The target, an HTH_XRE domain-containing protein from an uncultured Caudovirales phage: METTTQAAIRVIREKAERSGFTLSDVAYAAGVDKAQVSRWSTGKVTPLYSAVIKLQEACDALVEVRLAQLQKEREQ

The starting binder, an antibody Fv: VH: QVQLQESGPGLVAPSQSLSITCTVSGFSETFYYDNWVRQPPGKGLEWLGMIYNAGKTKYNSALKSRLSISKDNSKSQVFLKMNSLHTDDTARYYCARYVPGGKIYWGQGTTLTVSS VL: DIVLTQSPASLSASVGETVTITCRASGNIDNELAWYQQKQGKSPQLLVYYASNLADGVPSRFSGSGSGTQYSLKINSLQPDDFGSYYCQHFYDGPYTFGGGTKLEIK

The site ran across target Phe21 to Ser38, plus Ala61 and Leu62. It offered a helical tyrosine, Tyr28, for packing, and the charges of Asp25, Asp33 and Lys34. Numbering is sequential along each chain, and residues labelled VH or VL belong to the antibody. All structures and binding effects here were computed, not measured in a laboratory. The starting design was the first reference.

The first candidate changed VH phenylalanine 31 to asparagine and VH tyrosine 52 to valine. The phenylalanine had rested on target Ala29, Ala61 and Leu62, the tyrosine on Tyr28 and Gly31. Set against the reference, this was a weaker predicted binder. It could not be placed reliably, perhaps because both smaller side chains covered less nonpolar surface.

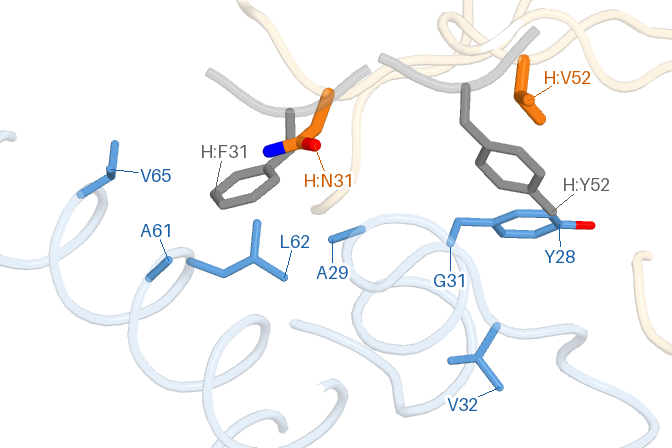
VH Phe31 to asparagine and Tyr52 to valine near target Tyr28, Ala29 and Leu62, with old side chains gray, new ones orange and target residues blue. These views use one predicted model apiece and draw its polar contacts as dashes; a bond that most other predictions lack is treated as absent in the text.

Next came VH glutamate 29 to aspartate and VH proline 100 to isoleucine. The glutamate had hydrogen-bonded to target Gln69, while the proline lay against Phe21, Asp25 and Leu62. Were the binder to take on both, the expected result would be a large loss of binding. No dependable complex emerged. Proline restricts its backbone, so replacing it may have unsettled CDR-H3.

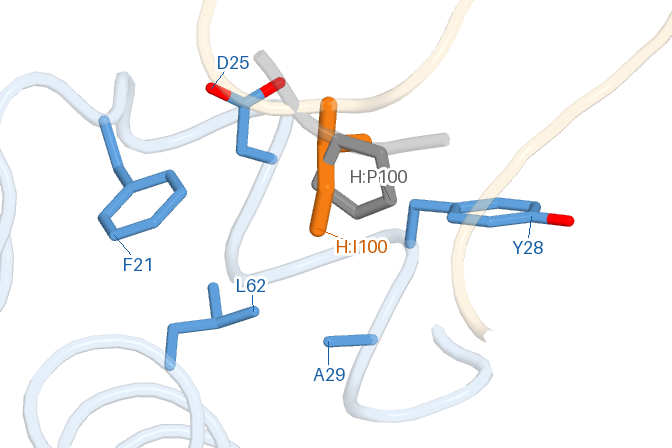
VH Pro100 to isoleucine, with target Phe21, Asp25 and Leu62.

Another candidate changed VH tyrosine 33 to leucine and VH proline 100 to arginine, altering contacts with target Tyr28 and the Phe21 patch respectively. With these mutations, predicted binding was far poorer. The pose was uncertain, but a long, charged arginine seemed ill suited to a largely hydrophobic patch.

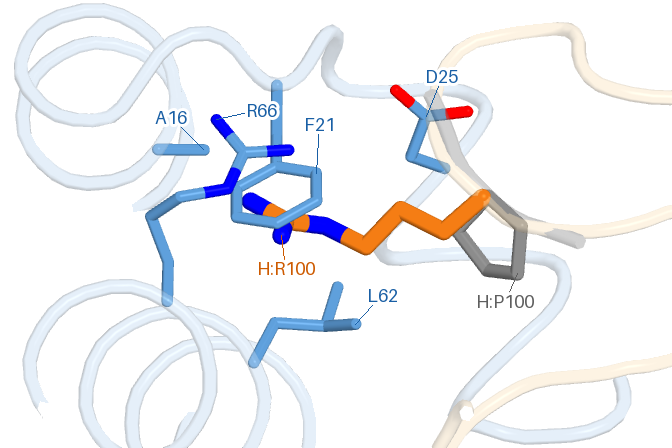
VH Pro100 to arginine, laid onto the reference pose near target Phe21, Asp25 and Leu62.

VH tyrosine 52 to isoleucine was paired with VL tyrosine 92 to phenylalanine. The VL tyrosine had packed along target Lys34, Ala35 and Ser38, hydrogen-bonding to Ser38 and the Ala35 backbone. The modelled grip loosened. VL Phe92 kept only its packing on Ser38, VH Ile52 touched Tyr28 but not Gly31, and neighbouring VL Phe91 and Tyr96 lost hydrogen bonds. Contacts gained elsewhere apparently did not compensate.

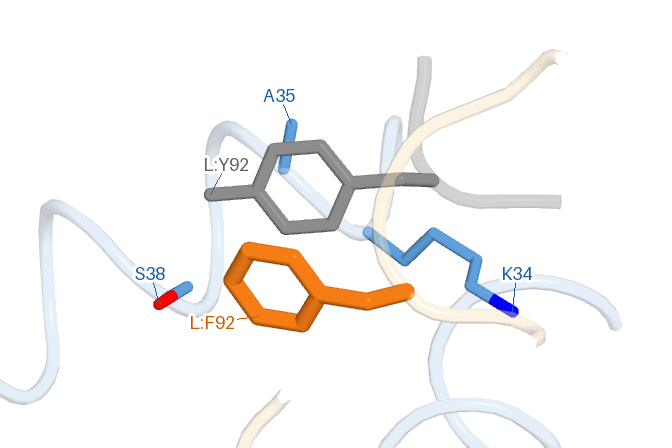
VL Tyr92 to phenylalanine, with target Lys34, Ala35 and Ser38.

VH phenylalanine 31 to proline came with VH glycine 101 to serine, where the glycine backbone had bonded to target Asp25. Judged against the reference, the pair conferred greatly diminished predicted binding. No trustworthy placement was found. Either mutation could have distorted its loop, since proline restricts the backbone and serine lacks glycine's freedom.

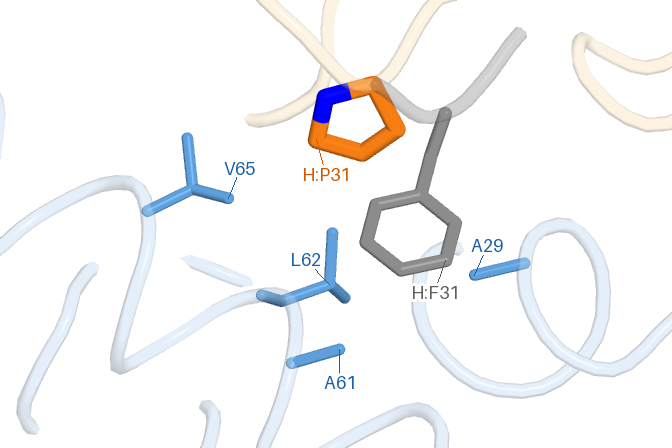
VH Phe31 to proline, with target Ala29, Ala61 and Leu62.

The next candidate changed VH lysine 56 to threonine and VH lysine 58 to arginine. The former had grazed target Gly31, and the latter formed a salt bridge with Asp33. This variant was a much weaker predicted binder. Its position was unresolved, leaving the loss unexplained, since arginine retained the charge that suited Asp33.

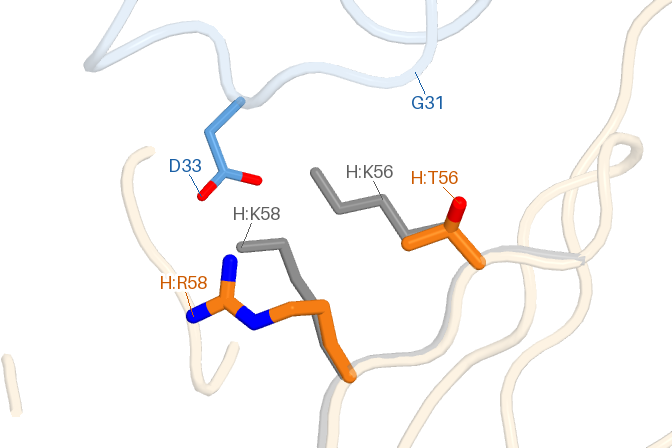
VH Lys56 to threonine and Lys58 to arginine, laid onto the reference pose near target Gly31 and Asp33.

VH glutamate 29 to aspartate returned alongside VH phenylalanine 31 to isoleucine, altering the partners of target Gln69 and the Leu62 patch. The computed result was a loss of binding, with no reliable pose. Aspartate may have fallen short of Gln69, or isoleucine may have covered less than the ring had.

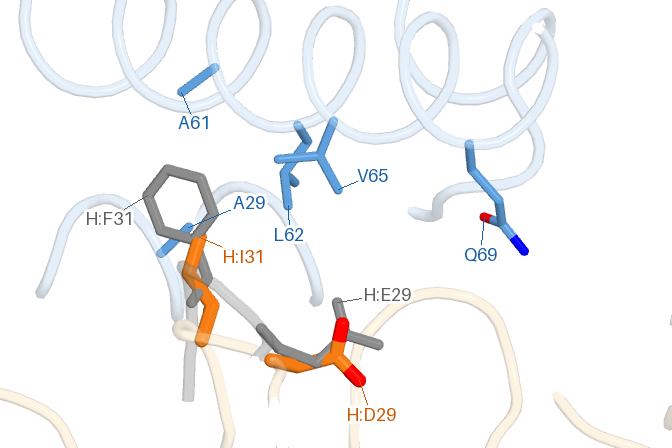
VH Glu29 to aspartate and Phe31 to isoleucine, with target Ala29, Leu62 and Gln69.

VL aspartate 30 to glutamate was tried alone, at a residue salt-bridged to target Lys34. With this mutation, binding was predicted to be better. Glutamate kept the bridge and added a hydrogen bond to target Ser38, probably because its extra methylene brought both within reach. This became the reference.

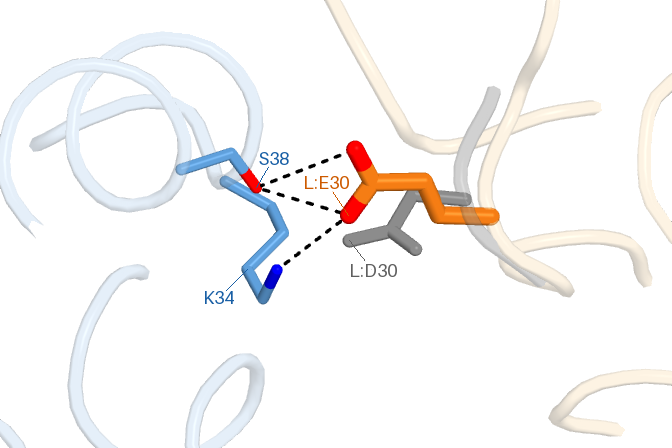
VL Asp30 to glutamate, with target Lys34 and Ser38.

VH tyrosine 52 to phenylalanine was combined with VL tyrosine 96 to valine. Both tyrosines had touched target Tyr28, and the VL one also hydrogen-bonded to Asp33. The predicted grip neither tightened nor loosened. VH Phe52 still covered Tyr28 and Gly31, suggesting the hydroxyl was dispensable. VL Val96 lost the bond and only brushed Tyr28, though new packing there by VH Met50 may have compensated. The reference stood.

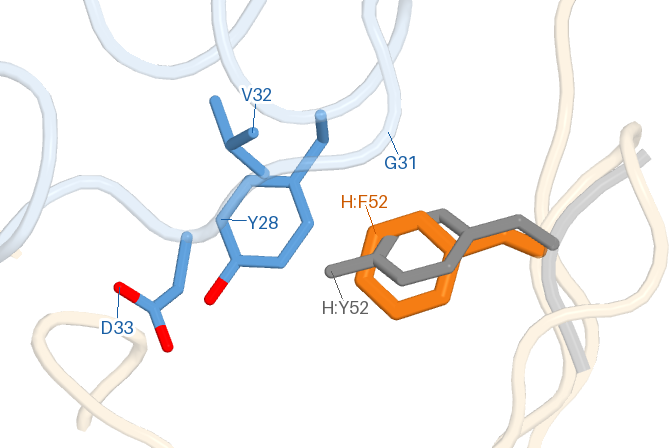
VH Tyr52 to phenylalanine, with target Tyr28 and Gly31.

VH tyrosine 52 to asparagine then accompanied VH proline 100 to arginine, replacing the rings on target Gly31 and Phe21. The pair conferred sharply diminished binding in the model. No convincing complex formed, plausibly because both substitutions put polar groups where rings had packed.

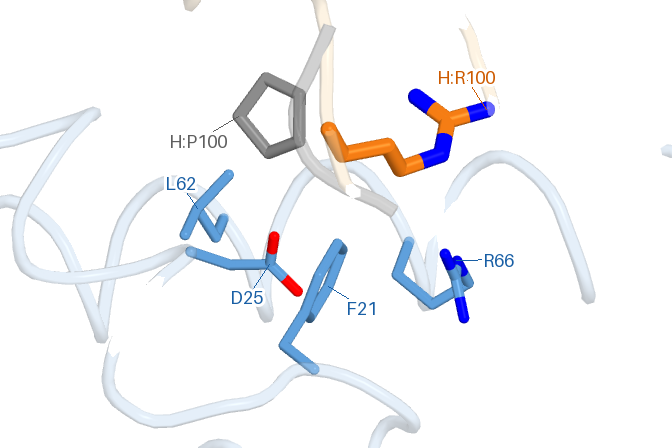
VH Pro100 to arginine, laid onto the reference pose near target Phe21, Asp25 and Leu62.

Another candidate changed VH tyrosine 33, on target Tyr28, to leucine, and VH lysine 56, now bonded to the target Gly31 backbone, to glutamine. It was predicted to be an equivalent binder and was not kept. Leucine still packed on Tyr28, while glutamine scarcely reached Gly31. This tolerance pointed to the arginine as the likelier problem when leucine was first tried.

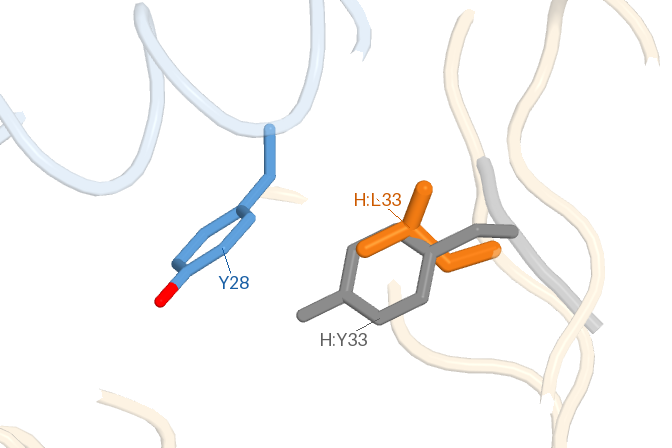
VH Tyr33 to leucine, with target Tyr28.

VL glutamate 32 to aspartate came with VL tyrosine 96 to tryptophan. The glutamate had hydrogen-bonded to target Ser24 and leaned on Lys34, while the tyrosine contacted Tyr28 and Asp33. The expected result was an improvement in binding. VL Asp32 kept its contacts and added a salt bridge to Lys34, while VL Trp96 packed on Tyr28 without bonding to Asp33. The new bridge or the broader ring may have helped, and both entered the reference.

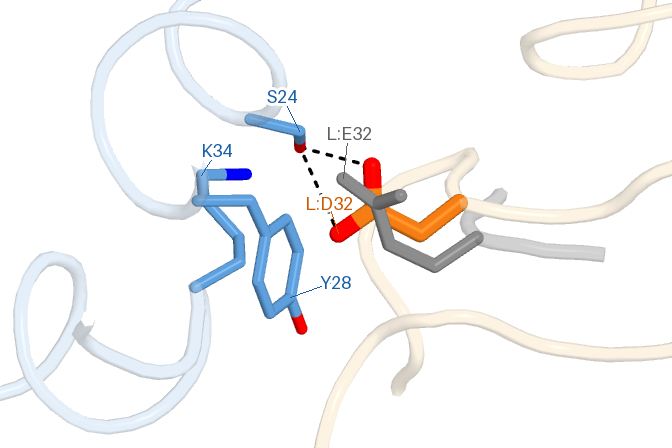
VL Glu32 to aspartate, with target Ser24, Tyr28 and Lys34.

Next were VH proline 100 to glutamine and VL tyrosine 50 to leucine, at residues lying on the target Phe21 patch and Thr22 respectively. Binding was likely to be far poorer, and the model settled on no clear pose. Every replacement of this proline had fared badly, suggesting its compact rigidity mattered, though none was tested alone.

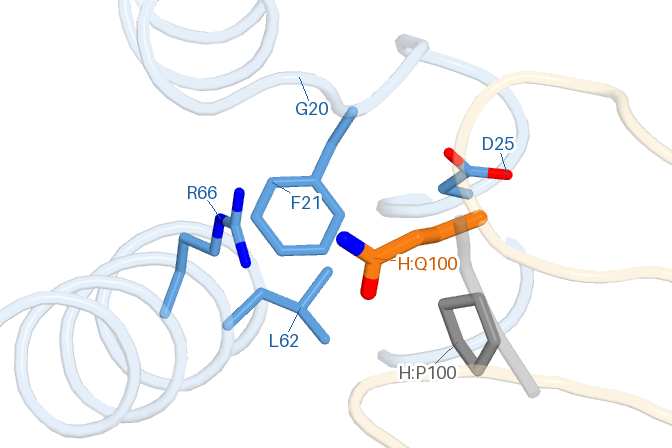
VH Pro100 to glutamine, with target Phe21, Asp25 and Leu62.

VH tyrosine 33 to isoleucine was joined by VL glycine 94 to serine. The tyrosine had packed on target Tyr28, and the glycine backbone bonded to Asp33. The modelled grip tightened. Isoleucine kept the packing, and serine added a side-chain hydrogen bond to Asp33, a natural partner for a hydroxyl. VH Tyr98 also reached Tyr28, and the VH Gly102 backbone bonded to Asp25, so the gain may have been distributed. Both mutations were carried forward.

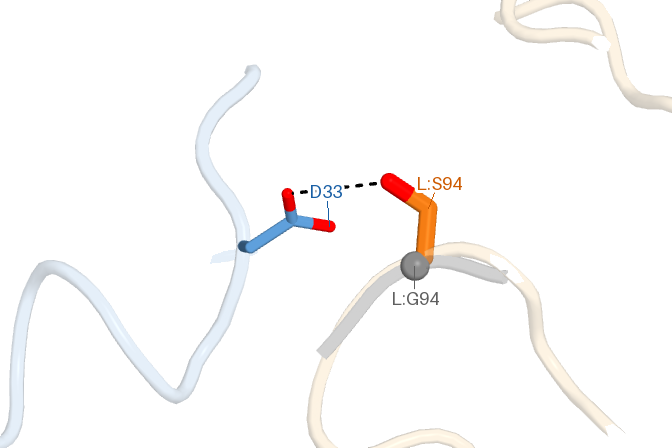
VL Gly94 to serine, with target Asp33.

VH tyrosine 52 to glutamate singled out a ring now resting on target Gly31. Judged against the reference, it conferred diminished predicted binding. Glutamate made only glancing contact, and despite gains elsewhere, the bonds from VH Lys56 to Gly31 and VH Gly102 to Asp25 vanished. A flat ring probably suited the exposed glycine better than a carboxylate.

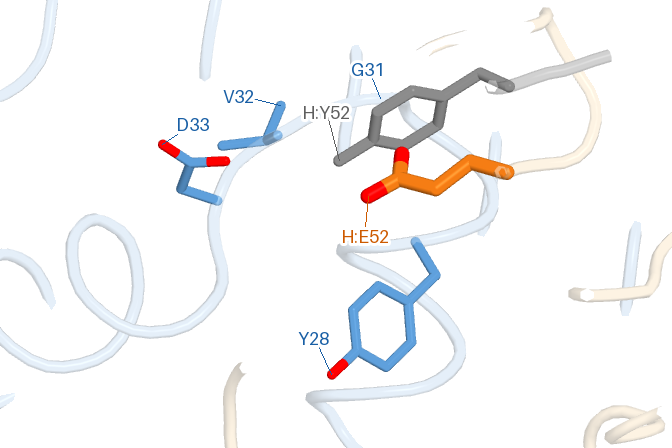
VH Tyr52 to glutamate, with target Tyr28, Gly31 and Asp33.

VL phenylalanine 91 to methionine was paired with VL serine 94 to aspartate. The phenylalanine backbone had bonded to target Tyr28, and the serine to Asp33. This was a far weaker predicted binder. Methionine preserved the backbone bond, but aspartate lost the serine's bonds and set a negative charge beside Asp33, making repulsion a likely contributor. VL Asp32 also lost its bridge to Lys34.

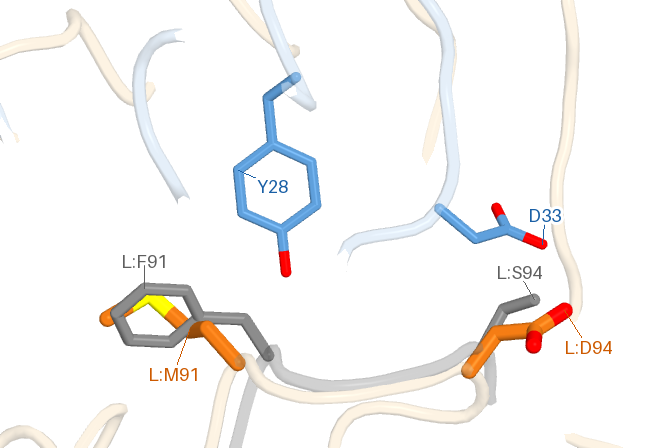
VL Phe91 to methionine and Ser94 to aspartate, with target Tyr28 and Asp33.

VL glutamate 30 to tyrosine replaced a partner of target Lys34 and Ser38. Were the binder to take this on, the predicted result would be a large loss of binding. It could not be positioned with any certainty. The bulky, neutral ring presumably forfeited the salt bridge that both acids had made.

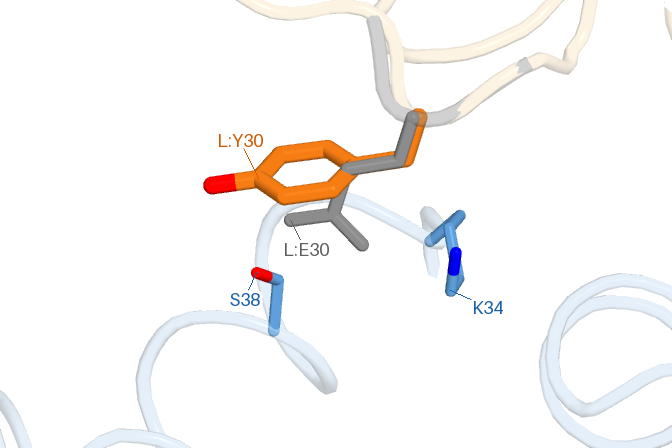
VL Glu30 to tyrosine, laid onto the reference pose near target Lys34 and Ser38.

The best design carried VH Ile33 and VL Glu30, Asp32, Ser94 and Trp96. It was predicted to bind far better than the start, with a well-defined modelled interface.

Its sequence: VH: QVQLQESGPGLVAPSQSLSITCTVSGFSETFYIDNWVRQPPGKGLEWLGMIYNAGKTKYNSALKSRLSISKDNSKSQVFLKMNSLHTDDTARYYCARYVPGGKIYWGQGTTLTVSS VL: DIVLTQSPASLSASVGETVTITCRASGNIENDLAWYQQKQGKSPQLLVYYASNLADGVPSRFSGSGSGTQYSLKINSLQPDDFGSYYCQHFYDSPWTFGGGTKLEIK

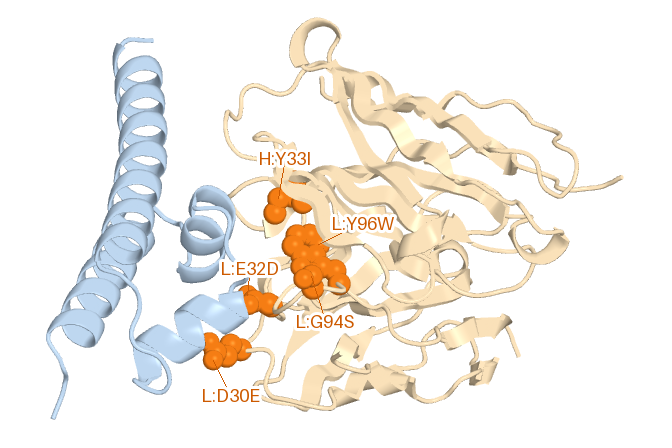
The final complex, with the target pale blue, the binder pale orange and side chains differing from the start as orange spheres.

Overall, the predictions favored acids around target Lys34, with glutamate at VL 30 also reaching Ser38 and aspartate at VL 32 also bonding to Ser24. Target Asp33 was served by a small hydroxyl at VL 94 and lysine at VH 58. Target Tyr28 suited hydrophobic packing from VH Ile33, VH Tyr98 and VL Trp96, and Gly31 an aromatic ring at VH 52. The favored designs also kept VH Phe31 and Pro100 around target Leu62, VH Gly101 and Gly102 offering backbone bonds to Asp25, VL Tyr50 on Thr22, and VL Tyr92 along Lys34 to Ser38.

The clearest things to avoid, each tested alone, were tyrosine at VL 30 and glutamate at VH 52. With the evidence resting on paired mutations, the predictions also discouraged adding an acid beside target Asp33 or replacing VH Phe31 or Pro100.